# Tuning a nanobody against a MIP18 family-like domain

The starting design is a 125-residue nanobody that meets its target, a MIP18 family-like domain-containing protein, with all three binding loops (CDRs).

Target: MVTKEEVIEVLKSCYDPEIPINIIDLGLVYGIEIKEDRVHIKMTLTAPGCPMGGLIAEDVKRKVEAIKGVKEAEVELVWEPPWTPDRISEDAMRKITE

Starting design: QVQLVETGGGLVQPGGSLRLSCTASGFTFSNHNMNWVRQAPGKGLEWLSGINAGGFLPYYADSVKGRFTISRDNAKNTLYLQMNSLQPDDTAVYFCAKREVSVTGGRPTIVKAIWGQGTQVTVSS

Computed backbone of the complex, before any changes:
Amino acid sequence: MVTKEEVIEVLKSCYDPEIPINIIDLGLVYGIEIKEDRVHIKMTLTAPGCPMGGLIAEDVKRKVEAIKGVKEAEVELVWEPPWTPDRISEDAMRKITE
Amino acid sequence: QVQLVETGGGLVQPGGSLRLSCTASGFTFSNHNMNWVRQAPGKGLEWLSGINAGGFLPYYADSVKGRFTISRDNAKNTLYLQMNSLQPDDTAVYFCAKREVSVTGGRPTIVKAIWGQGTQVTVSS
């Protein structure tokens, strides 16, 4: 059975097209739900209505579905609450300033 | 208008435990990452732990990993730090913190940080 930690590690390989920081550290992932072999990811993007939204969602879906034990992943793009830079992880901020 | 109020400090013996709370007001708590930092006597601020807005991505400094647990209750606008196996060198004033970040040219920078008044934790036999 896939774990939330395994999903998070894979999501760290997915990037926002505007800011070269992975979507976990950017705080773009609002929720992860796992039910047996199915994964649901609730996420946003740095800019509402981004035309690349479908491409990013498909990249996330493909990478999560490649995890052993995952049969299907669904990516839900949401716009509320809107993303702000305050959601960037402290871990990422510390690495940037070092 | 942003206010952070830390509580739960006190005197505890080595090996003991304390649970700190931080009550937030003046902003939408559930939309912001939160952090715990401390300042030991005569030392600078030390970052201890952070948690994402949704409460499912905790981060820890190596010095507290395995002993401290960060959590949050977004319905109560409250951040927590469960501290176990406390030792004398954990003696410090503990603060919860909110950082404001701006992105310019694809580069994030910290614009400012806001702390509460802090709560004193003293570990002594």
């Amino acid at each position: 059975m896939v774990t939330k930690e395994e999903v998070i590690e894979v999501l760290k390989s997915c990037y926002d097209p505007e800011i070269p920081i992975n979507i976990i550290d950017l705080g773009l992932v609002y929720g992860i739900e796992i039910k047996e072999d199915r994964v649901h990811i609730k996420m946003t993007l740095t800019a509402p209505g981004c035309p690349m939204g479908g491409l990013i969602a498909e990249d996330v879906k493909r990478k999560v579905e490649a995890i052993k034990g995952v049969k299907e992943a669904e990516v839900e793009l949401v716009w509320e609450p809107p993303w702000t830079p305050d959601r960037i992880s402290e871990d990422a901020m510390r690495k940037i300033t070092e | 208008q942003v206010q952070l109020v830390e509580t739960g400090g006190g005197l505890v013996q080595p090996g003991g435990s304390l649970r700190l709370s931080c009550t937030a007001s003046g902003f939408t708590f559930s939309n912001h990452n939160m952090n715990w930092v401390r300042q030991a006597p005569g030392k600078g601020l030390e970052w201890l732990s952070g948690i994402n807005a949704g409460g499912f991505l905790p981060y820890y400094a190596d010095s507290v990993k395995g002993r401290f647990t960060i959590s949050r209750d977004n319905a109560k606008n409250t951040l927590y730090l469960q501290m176990n196996s406390l030792q004398p060198d954990d003696t410090a004033v503990y603060f919860c913190a909110k950082r404001e970040v701006s992105v310019t040219g694809g580069r994030p920078t910290i614009v400012k940080a806001i702390w509460g008044q802090g709560t004193q934790v003293t570990v002594s036999s």

Numbering is sequential along each chain, with no antibody scheme applied. In CDR1, Asn33 hydrogen-bonds to the backbone of target Arg87 and Ile88. In CDR2, Phe56 rests on target Val29, Tyr30 and Gly31. In CDR3, Arg99 pairs with target Glu90, while Val101, Pro108 and Ile110 gather around target Met93.

All structures and binding changes here are computed, not measured. Each trial mutates the working design, the best nanobody so far.

## 1. F56I

Phe56 covers target Val29, Tyr30 and Gly31. Relative to the starting design, would F56I be expected to raise or lower binding?

Result: Lower it sharply, most likely. No reliable bound structure emerges. A branched side chain apparently cannot replace the broad, flat ring, although both are hydrophobic.

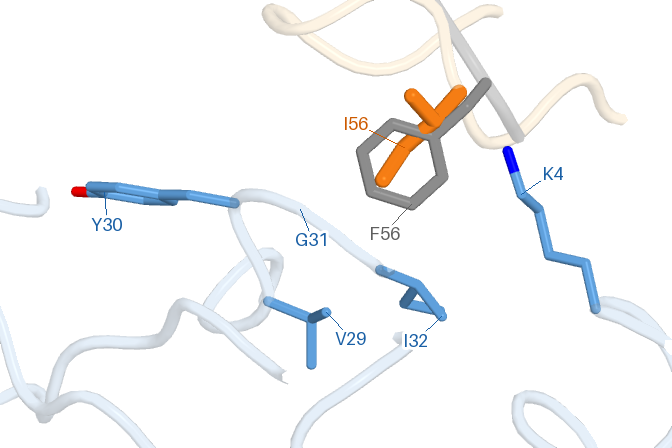
F56I near target Val29, Tyr30 and Gly31, with the old side chain gray, the new orange and target residues blue. Each close-up shows one of several predicted models, with close polar atoms joined by dashes; only those that persist from model to model count as bonds in the text.

## 2. H32F, G54E, R99K

His32 grazes target Asp86, Gly54 has no stable partner, and Arg99 pairs with target Glu90. Do these mutations raise, lower or preserve binding?

Result: They raise predicted binding, and all three are kept. Phe32 settles against Asp86, Lys99 retains the salt bridge, and Tyr59 gains a hydrogen bond to target Asp25. Glu54 meets target Tyr30 and forms a salt bridge with Arg87, a plausible but unisolated contribution.

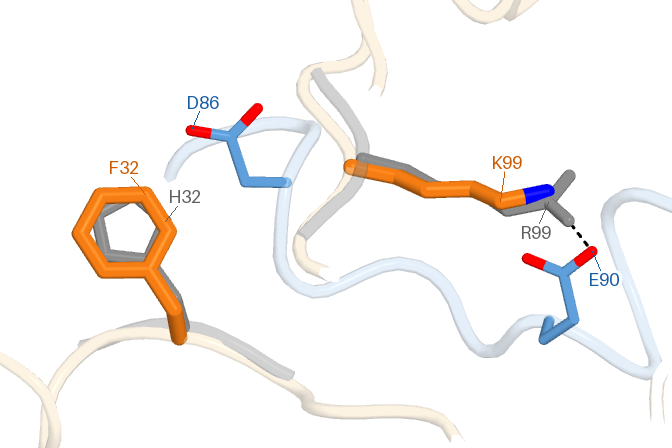
R99K and H32F beside target Asp86 and Glu90.

## 3. E54W, T109W

Glu54 engages target Tyr30 and Arg87, while Thr109 skims target Met93. Does this variant enhance binding?

Result: No, modelled binding falls. Trp54 touches target Tyr30 and Pro81, Trp109 adds nothing, and Tyr59 loses its hydrogen bond. The extra bulk probably cannot repay the lost salt bridge.

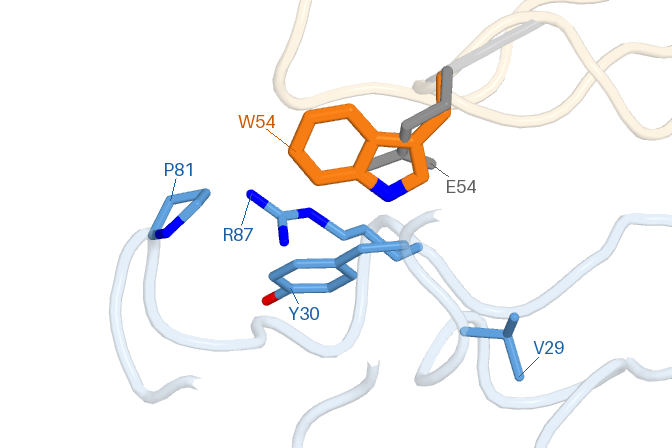
E54W near target Tyr30, Pro81 and Arg87.

## 4. A53Q, Y59T, I110F

Ala53 brushes target Arg87, Tyr59 contacts target Asp25, Ser89 and Asp91, and Ile110 touches target Met93. Would these mutations be expected to raise or lower binding?

Result: Lower it, most likely. Gln53 hydrogen-bonds to Arg87 and Phe110 adds target Glu90, but Thr59 keeps only Asp91. Losing tyrosine's reach may outweigh the gains.

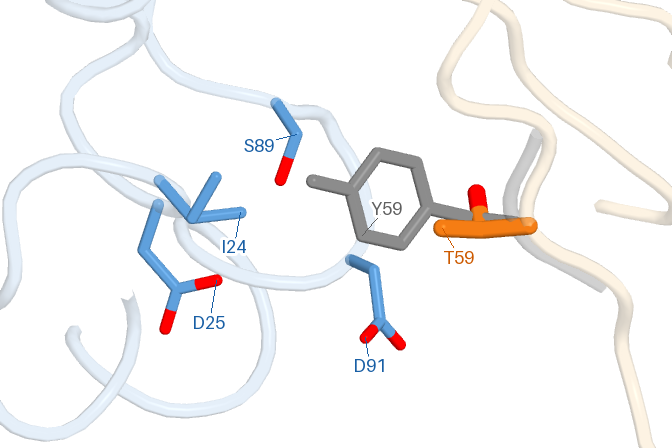
Y59T near target Asp25, Ser89 and Asp91.

## 5. F32Y, F56D, P108S

Phe32 meets target Asp86, Phe56 spans target Val29 through Ile32, and Pro108 nestles against target Ile88, Met93 and Ile96. Is binding raised, lowered or preserved?

Result: Predicted binding drops steeply, and the nanobody has no dependable placement. Making two hydrophobic contact residues polar is a likely cause.

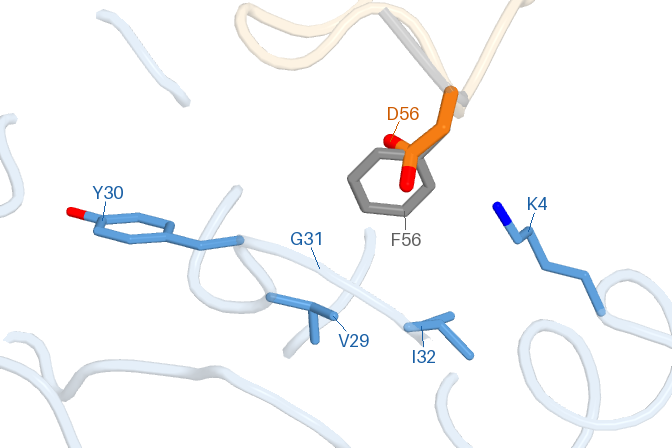
F56D, overlaid on the earlier pose, near target Val29 through Ile32.

## 6. F32M, Y59F, V101Y

Phe32 touches target Asp86, Tyr59 hydrogen-bonds to target Asp25, and Val101 contacts target Pro85, Asp86 and Met93. Does this variant enhance binding?

Result: No, it reduces computed binding. Met32 keeps Asp86, but Phe59 lacks the hydroxyl for Asp25. Tyr101 adds target Ile88 and a hydrogen bond to Glu90, while Pro108 loses target Ile96 and Ile110 loses Met93. Any of these losses could matter.

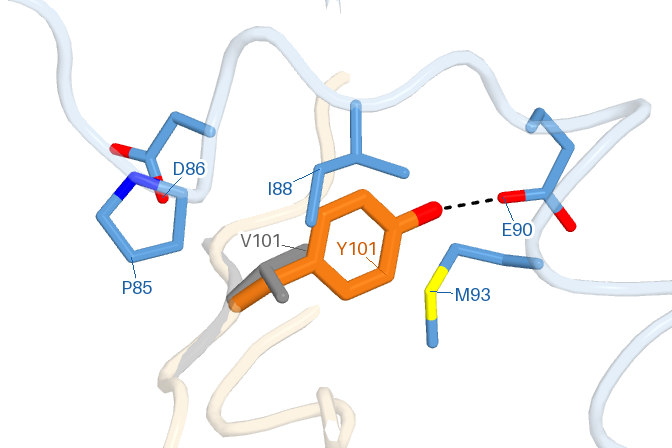
V101Y among target Pro85, Asp86, Ile88, Glu90 and Met93.

## 7. V101Y

Val101 lies against target Pro85 and Met93, its backbone hydrogen-bonded to Asp86. Would V101Y alone be expected to raise or lower binding?

Result: Lower it, most likely. Tyrosine again reaches target Ile88 and Glu90, and Ile110 again loses Met93. The larger residue seems to gain contacts at its neighbor's expense.

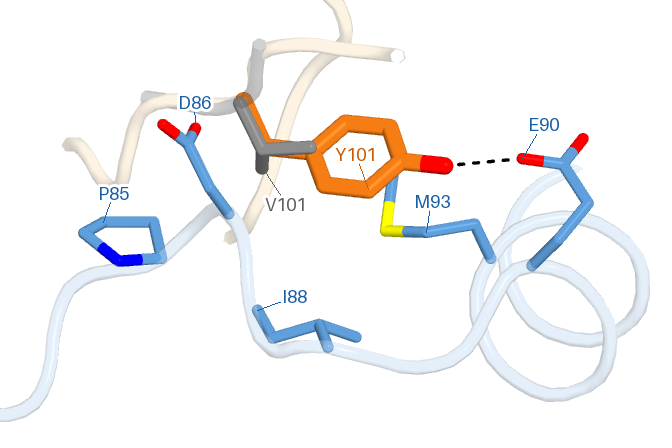
V101Y beside target Ile88, Glu90 and Met93.

## 8. K99L

Consider K99L, where lysine forms a salt bridge with target Glu90. Does it raise, lower or preserve binding?

Result: It greatly lowers predicted binding. Leu99 still touches Glu90 but cannot balance its charge, suggesting that this position needs a positive group.

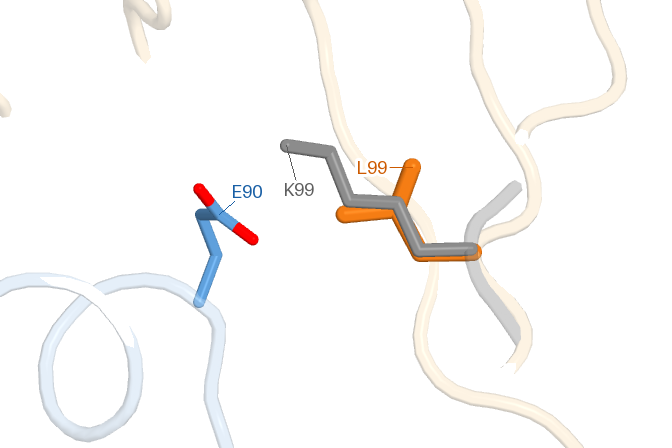
K99L beside target Glu90.

## 9. N31L, V103L

Asn31 now only grazes target Pro81 and Arg87, while Val103 contacts target Ile19 and Pro85. Does this variant enhance binding?

Result: Yes, modelled binding improves, and both mutations are kept. Leu31 rests on Pro81 and Leu103 adds target Trp83. Better hydrophobic contact may compensate for Tyr59 losing its bond to target Asp25.

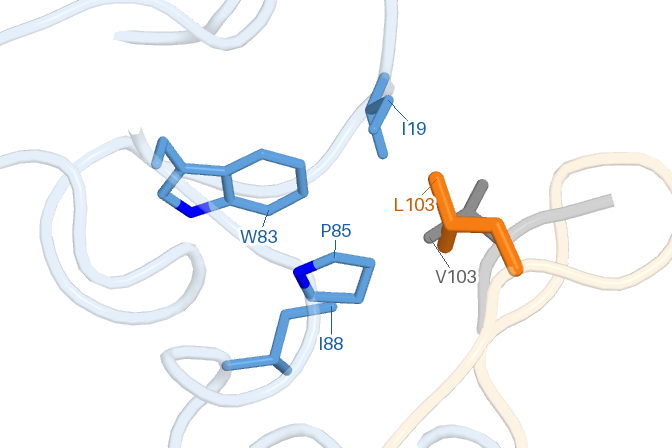
V103L near target Ile19, Trp83 and Pro85.

## 10. N33W, P108I

Asn33 hydrogen-bonds to the target backbone at Arg87 and Ile88, and Pro108 contacts target Ile88, Met93 and Ile96. Would these mutations be expected to raise or lower binding?

Result: Lower it substantially, most likely. Trp33 lies on target Ile88 and Ser89, bonding backbone to backbone with Asp86, and Ile108 adds target Ile19. However, Tyr59 loses target Ser89 and Asp91, and Trp47 loses target Arg94. The two enlargements together may shift the nanobody.

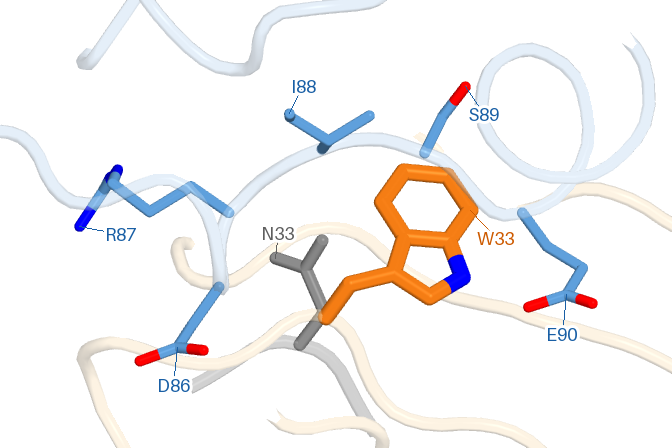
N33W along target Asp86 through Glu90.

## 11. N33W, L103V, T104Q

Asn33 holds the same target backbone, Leu103 touches target Ile19, Trp83 and Pro85, and Thr104 has no lasting contact. Is binding raised, lowered or preserved?

Result: Predicted binding rises, giving a new working design. Trp33 bonds to target Asp86 and covers Ile88, Ser89 and Glu90. Val103 gives up Trp83, and Gln104 stays free. Asn35 gains a hydrogen bond to target Glu90, and Tyr59 bonds to target Lys12 and Asp25. Tryptophan can evidently fit, which points to P108I, or the pairing, as the problem in trial 10.

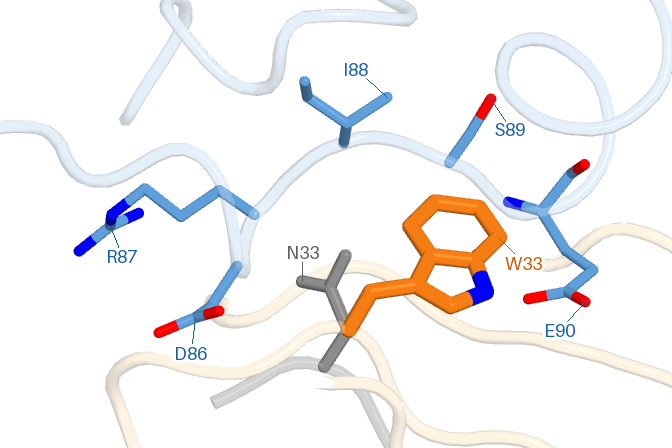
N33W beside target Asp86, Ile88, Ser89 and Glu90.

## 12. F56I

Phe56 now touches target Ile8 as well as Val29 through Gly31. Does F56I enhance binding in this setting?

Result: No, computed binding is much weaker, with no trustworthy complex. The intervening gains apparently leave the ring just as necessary.

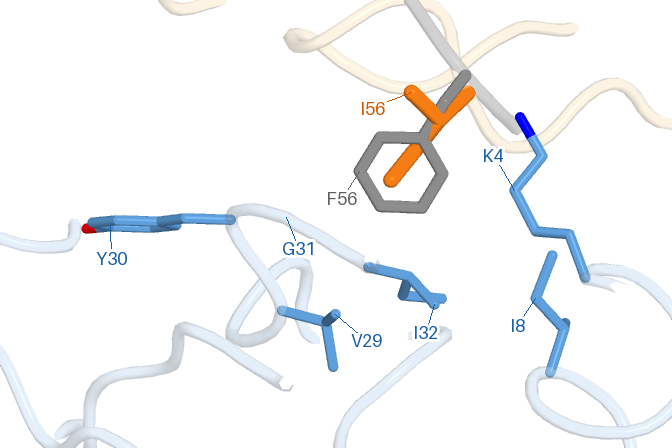
F56I near target Ile8 and Val29 through Gly31.

## 13. F32Y, W33N, K99R

Phe32 meets target Asp86, Trp33 covers target Ile88 through Glu90, and Lys99 engages target Ile88, Glu90 and Met93. Would these mutations be expected to raise or lower binding?

Result: Lower it, most likely. Tyr32 keeps Asp86, Arg99 keeps the salt bridge, and Asn33 recovers its original bonds. Losing tryptophan's broad surface and the Asn35 bond to Glu90 may explain the decline.

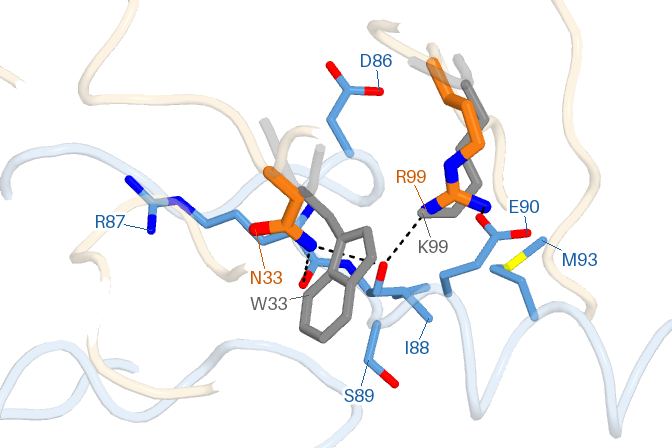
W33N and K99R near target Arg87, Ile88 and Glu90.

## 14. F56I, P108I

Phe56 contacts target Ile8 and Val29 through Gly31, while Pro108 sits among target Ile19, Ile88, Met93 and Ile96. Do two isoleucines raise, lower or preserve binding?

Result: They lower predicted binding severely, leaving no credible pose. F56I does this alone, so the trial says little about P108I.

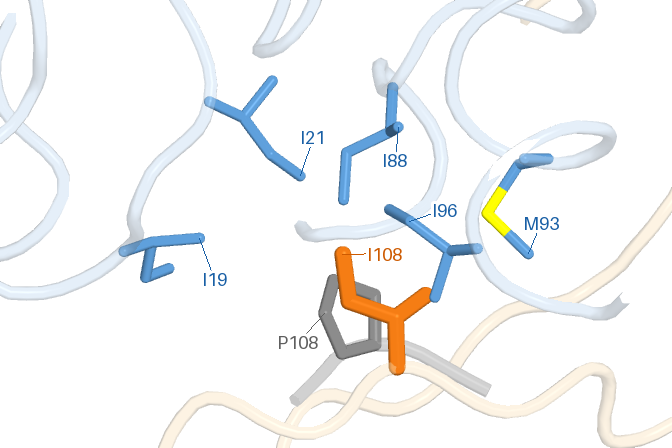
P108I among target Ile19, Ile88, Met93 and Ile96.

## 15. G106L, P108S, I110L

Gly106 skims target Glu18 through Pro20, while Pro108 and Ile110 share the hydrophobic patch around target Met93. Does this variant enhance binding?

Result: No, modelled binding falls heavily, and the placement becomes uncertain. Replacing flexible glycine and rigid proline may reshape CDR3, though no contacts are available to confirm it.

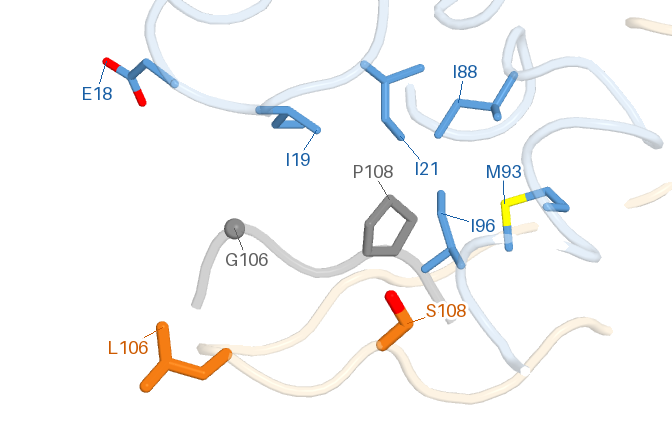
P108S and G106L near target Glu18, Ile19 and Met93.

## 16. A113D

Ala113, in CDR3, makes no sustained contact with the target. Would A113D be expected to raise or lower binding?

Result: Raise it, most likely, so it joins the working design. Asp113 also has no steady partner, and Lys99 loses target Ile88 and Met93. The contacts do not explain this gain.

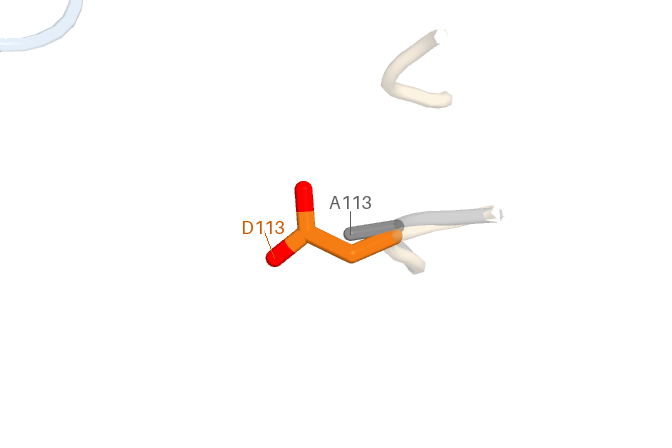
A113D, with no target residue close enough to draw.

## 17. E100D, V103A

Glu100 brushes target Asp86, and Val103 contacts target Ile19 and Pro85. Does shortening both raise, lower or preserve binding?

Result: It lowers predicted binding greatly. Asp100 puts negative charge close to Asp86, and Ala103 no longer reaches Ile19. Repulsion and lost packing probably both contribute.

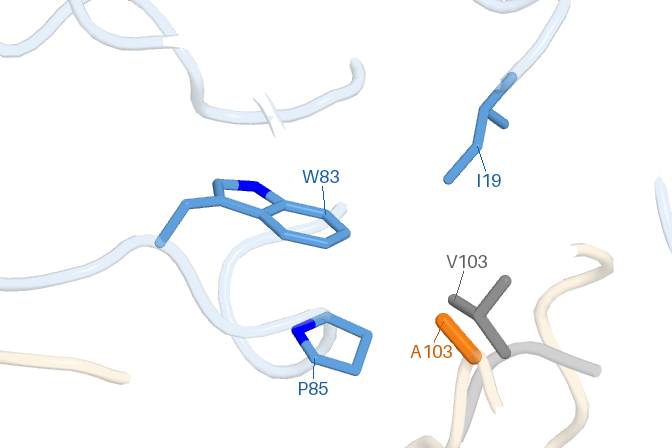
V103A near target Ile19, Trp83 and Pro85.

## 18. F32Y, W33N, K99R

Phe32 still meets target Asp86, Trp33 covers target Ile88 through Glu90, and Lys99 pairs with Glu90. With Asp113 present, does this variant enhance binding?

Result: No, computed binding falls, this time by a large margin. Tyr32 and Arg99 preserve their contacts and Asn33 returns to target Arg87 and Ile88. Asn35 loses its bond to Glu90, and Arg107 its bond to the backbone of target Ile96, which may deepen the loss.

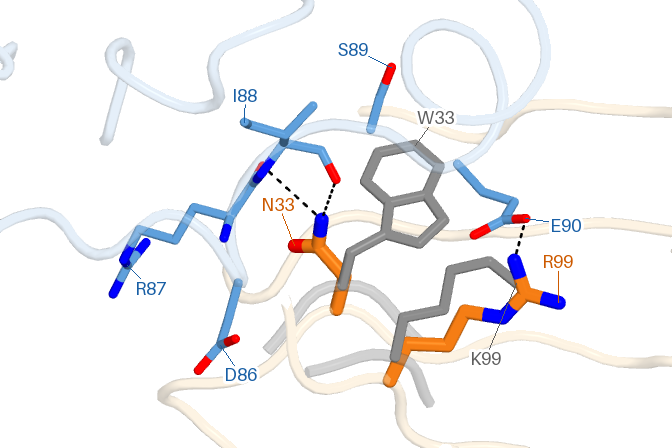
W33N and K99R along target Asp86 through Glu90.

## 19. N35L, R107F, P108L

Asn35 hydrogen-bonds to target Glu90, Arg107 bonds to target Ile96, and Pro108 occupies the patch around target Met93. Would these mutations be expected to raise or lower binding?

Result: Lower it drastically, most likely. No convincing complex forms in the prediction. Removing two polar side chains and the proline may cost both hydrogen bonds and loop shape.

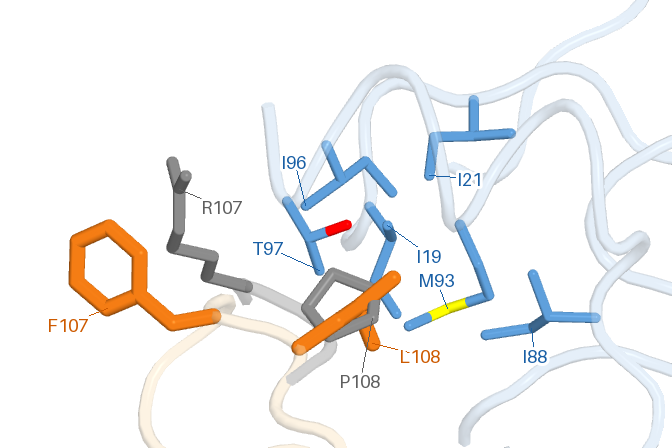
P108L and R107F near target Ile19, Met93 and Ile96.

## What this target wants

The best design, from trial 16, carries N31L, H32F, N33W, G54E, R99K, T104Q and A113D. It is predicted to bind far better than the start, with a confidently modelled interface.

Final design: QVQLVETGGGLVQPGGSLRLSCTASGFTFSLFWMNWVRQAPGKGLEWLSGINAEGFLPYYADSVKGRFTISRDNAKNTLYLQMNSLQPDDTAVYFCAKKEVSVQGGRPTIVKDIWGQGTQVTVSS

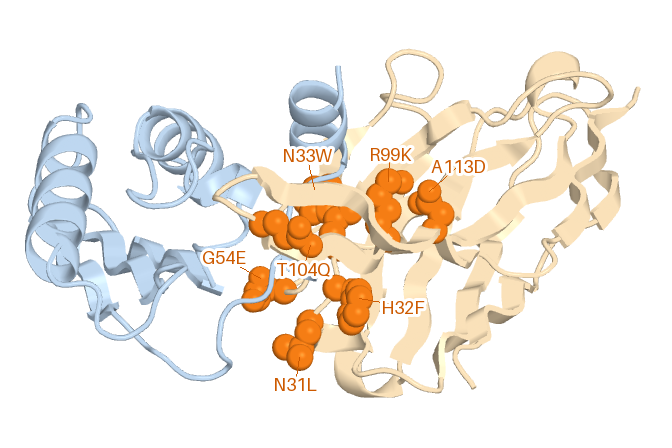
The final complex, target pale blue and binder pale orange, with side chains that differ from the start as orange spheres.

The predictions most clearly favor three features, each tested by a single mutation: phenylalanine at binder position 56 over target Val29 through Gly31, a positive charge at 99 facing target Glu90, and compact valine rather than tyrosine at 101. Asp113 is also favored on its own, for unclear reasons.

Combined mutations give more tentative support to Pro108, Val103 and Ile110 on the target's hydrophobic surface around Ile19 and Met93. In CDR1, they favor Leu31 on target Pro81, Phe32 on Asp86 and Trp33 across Ile88 through Glu90. The favored polar links join binder Glu54 to target Arg87, Asn35 to Glu90, Tyr59 to Asp25 and Arg107 to the Ile96 backbone.

The predictions argue against removing the ring at 56 or the charge at 99 and, less firmly, against replacing Pro108 or bringing an acid close to target Asp86. Added bulk seems to pay only when neighboring contacts can accommodate it.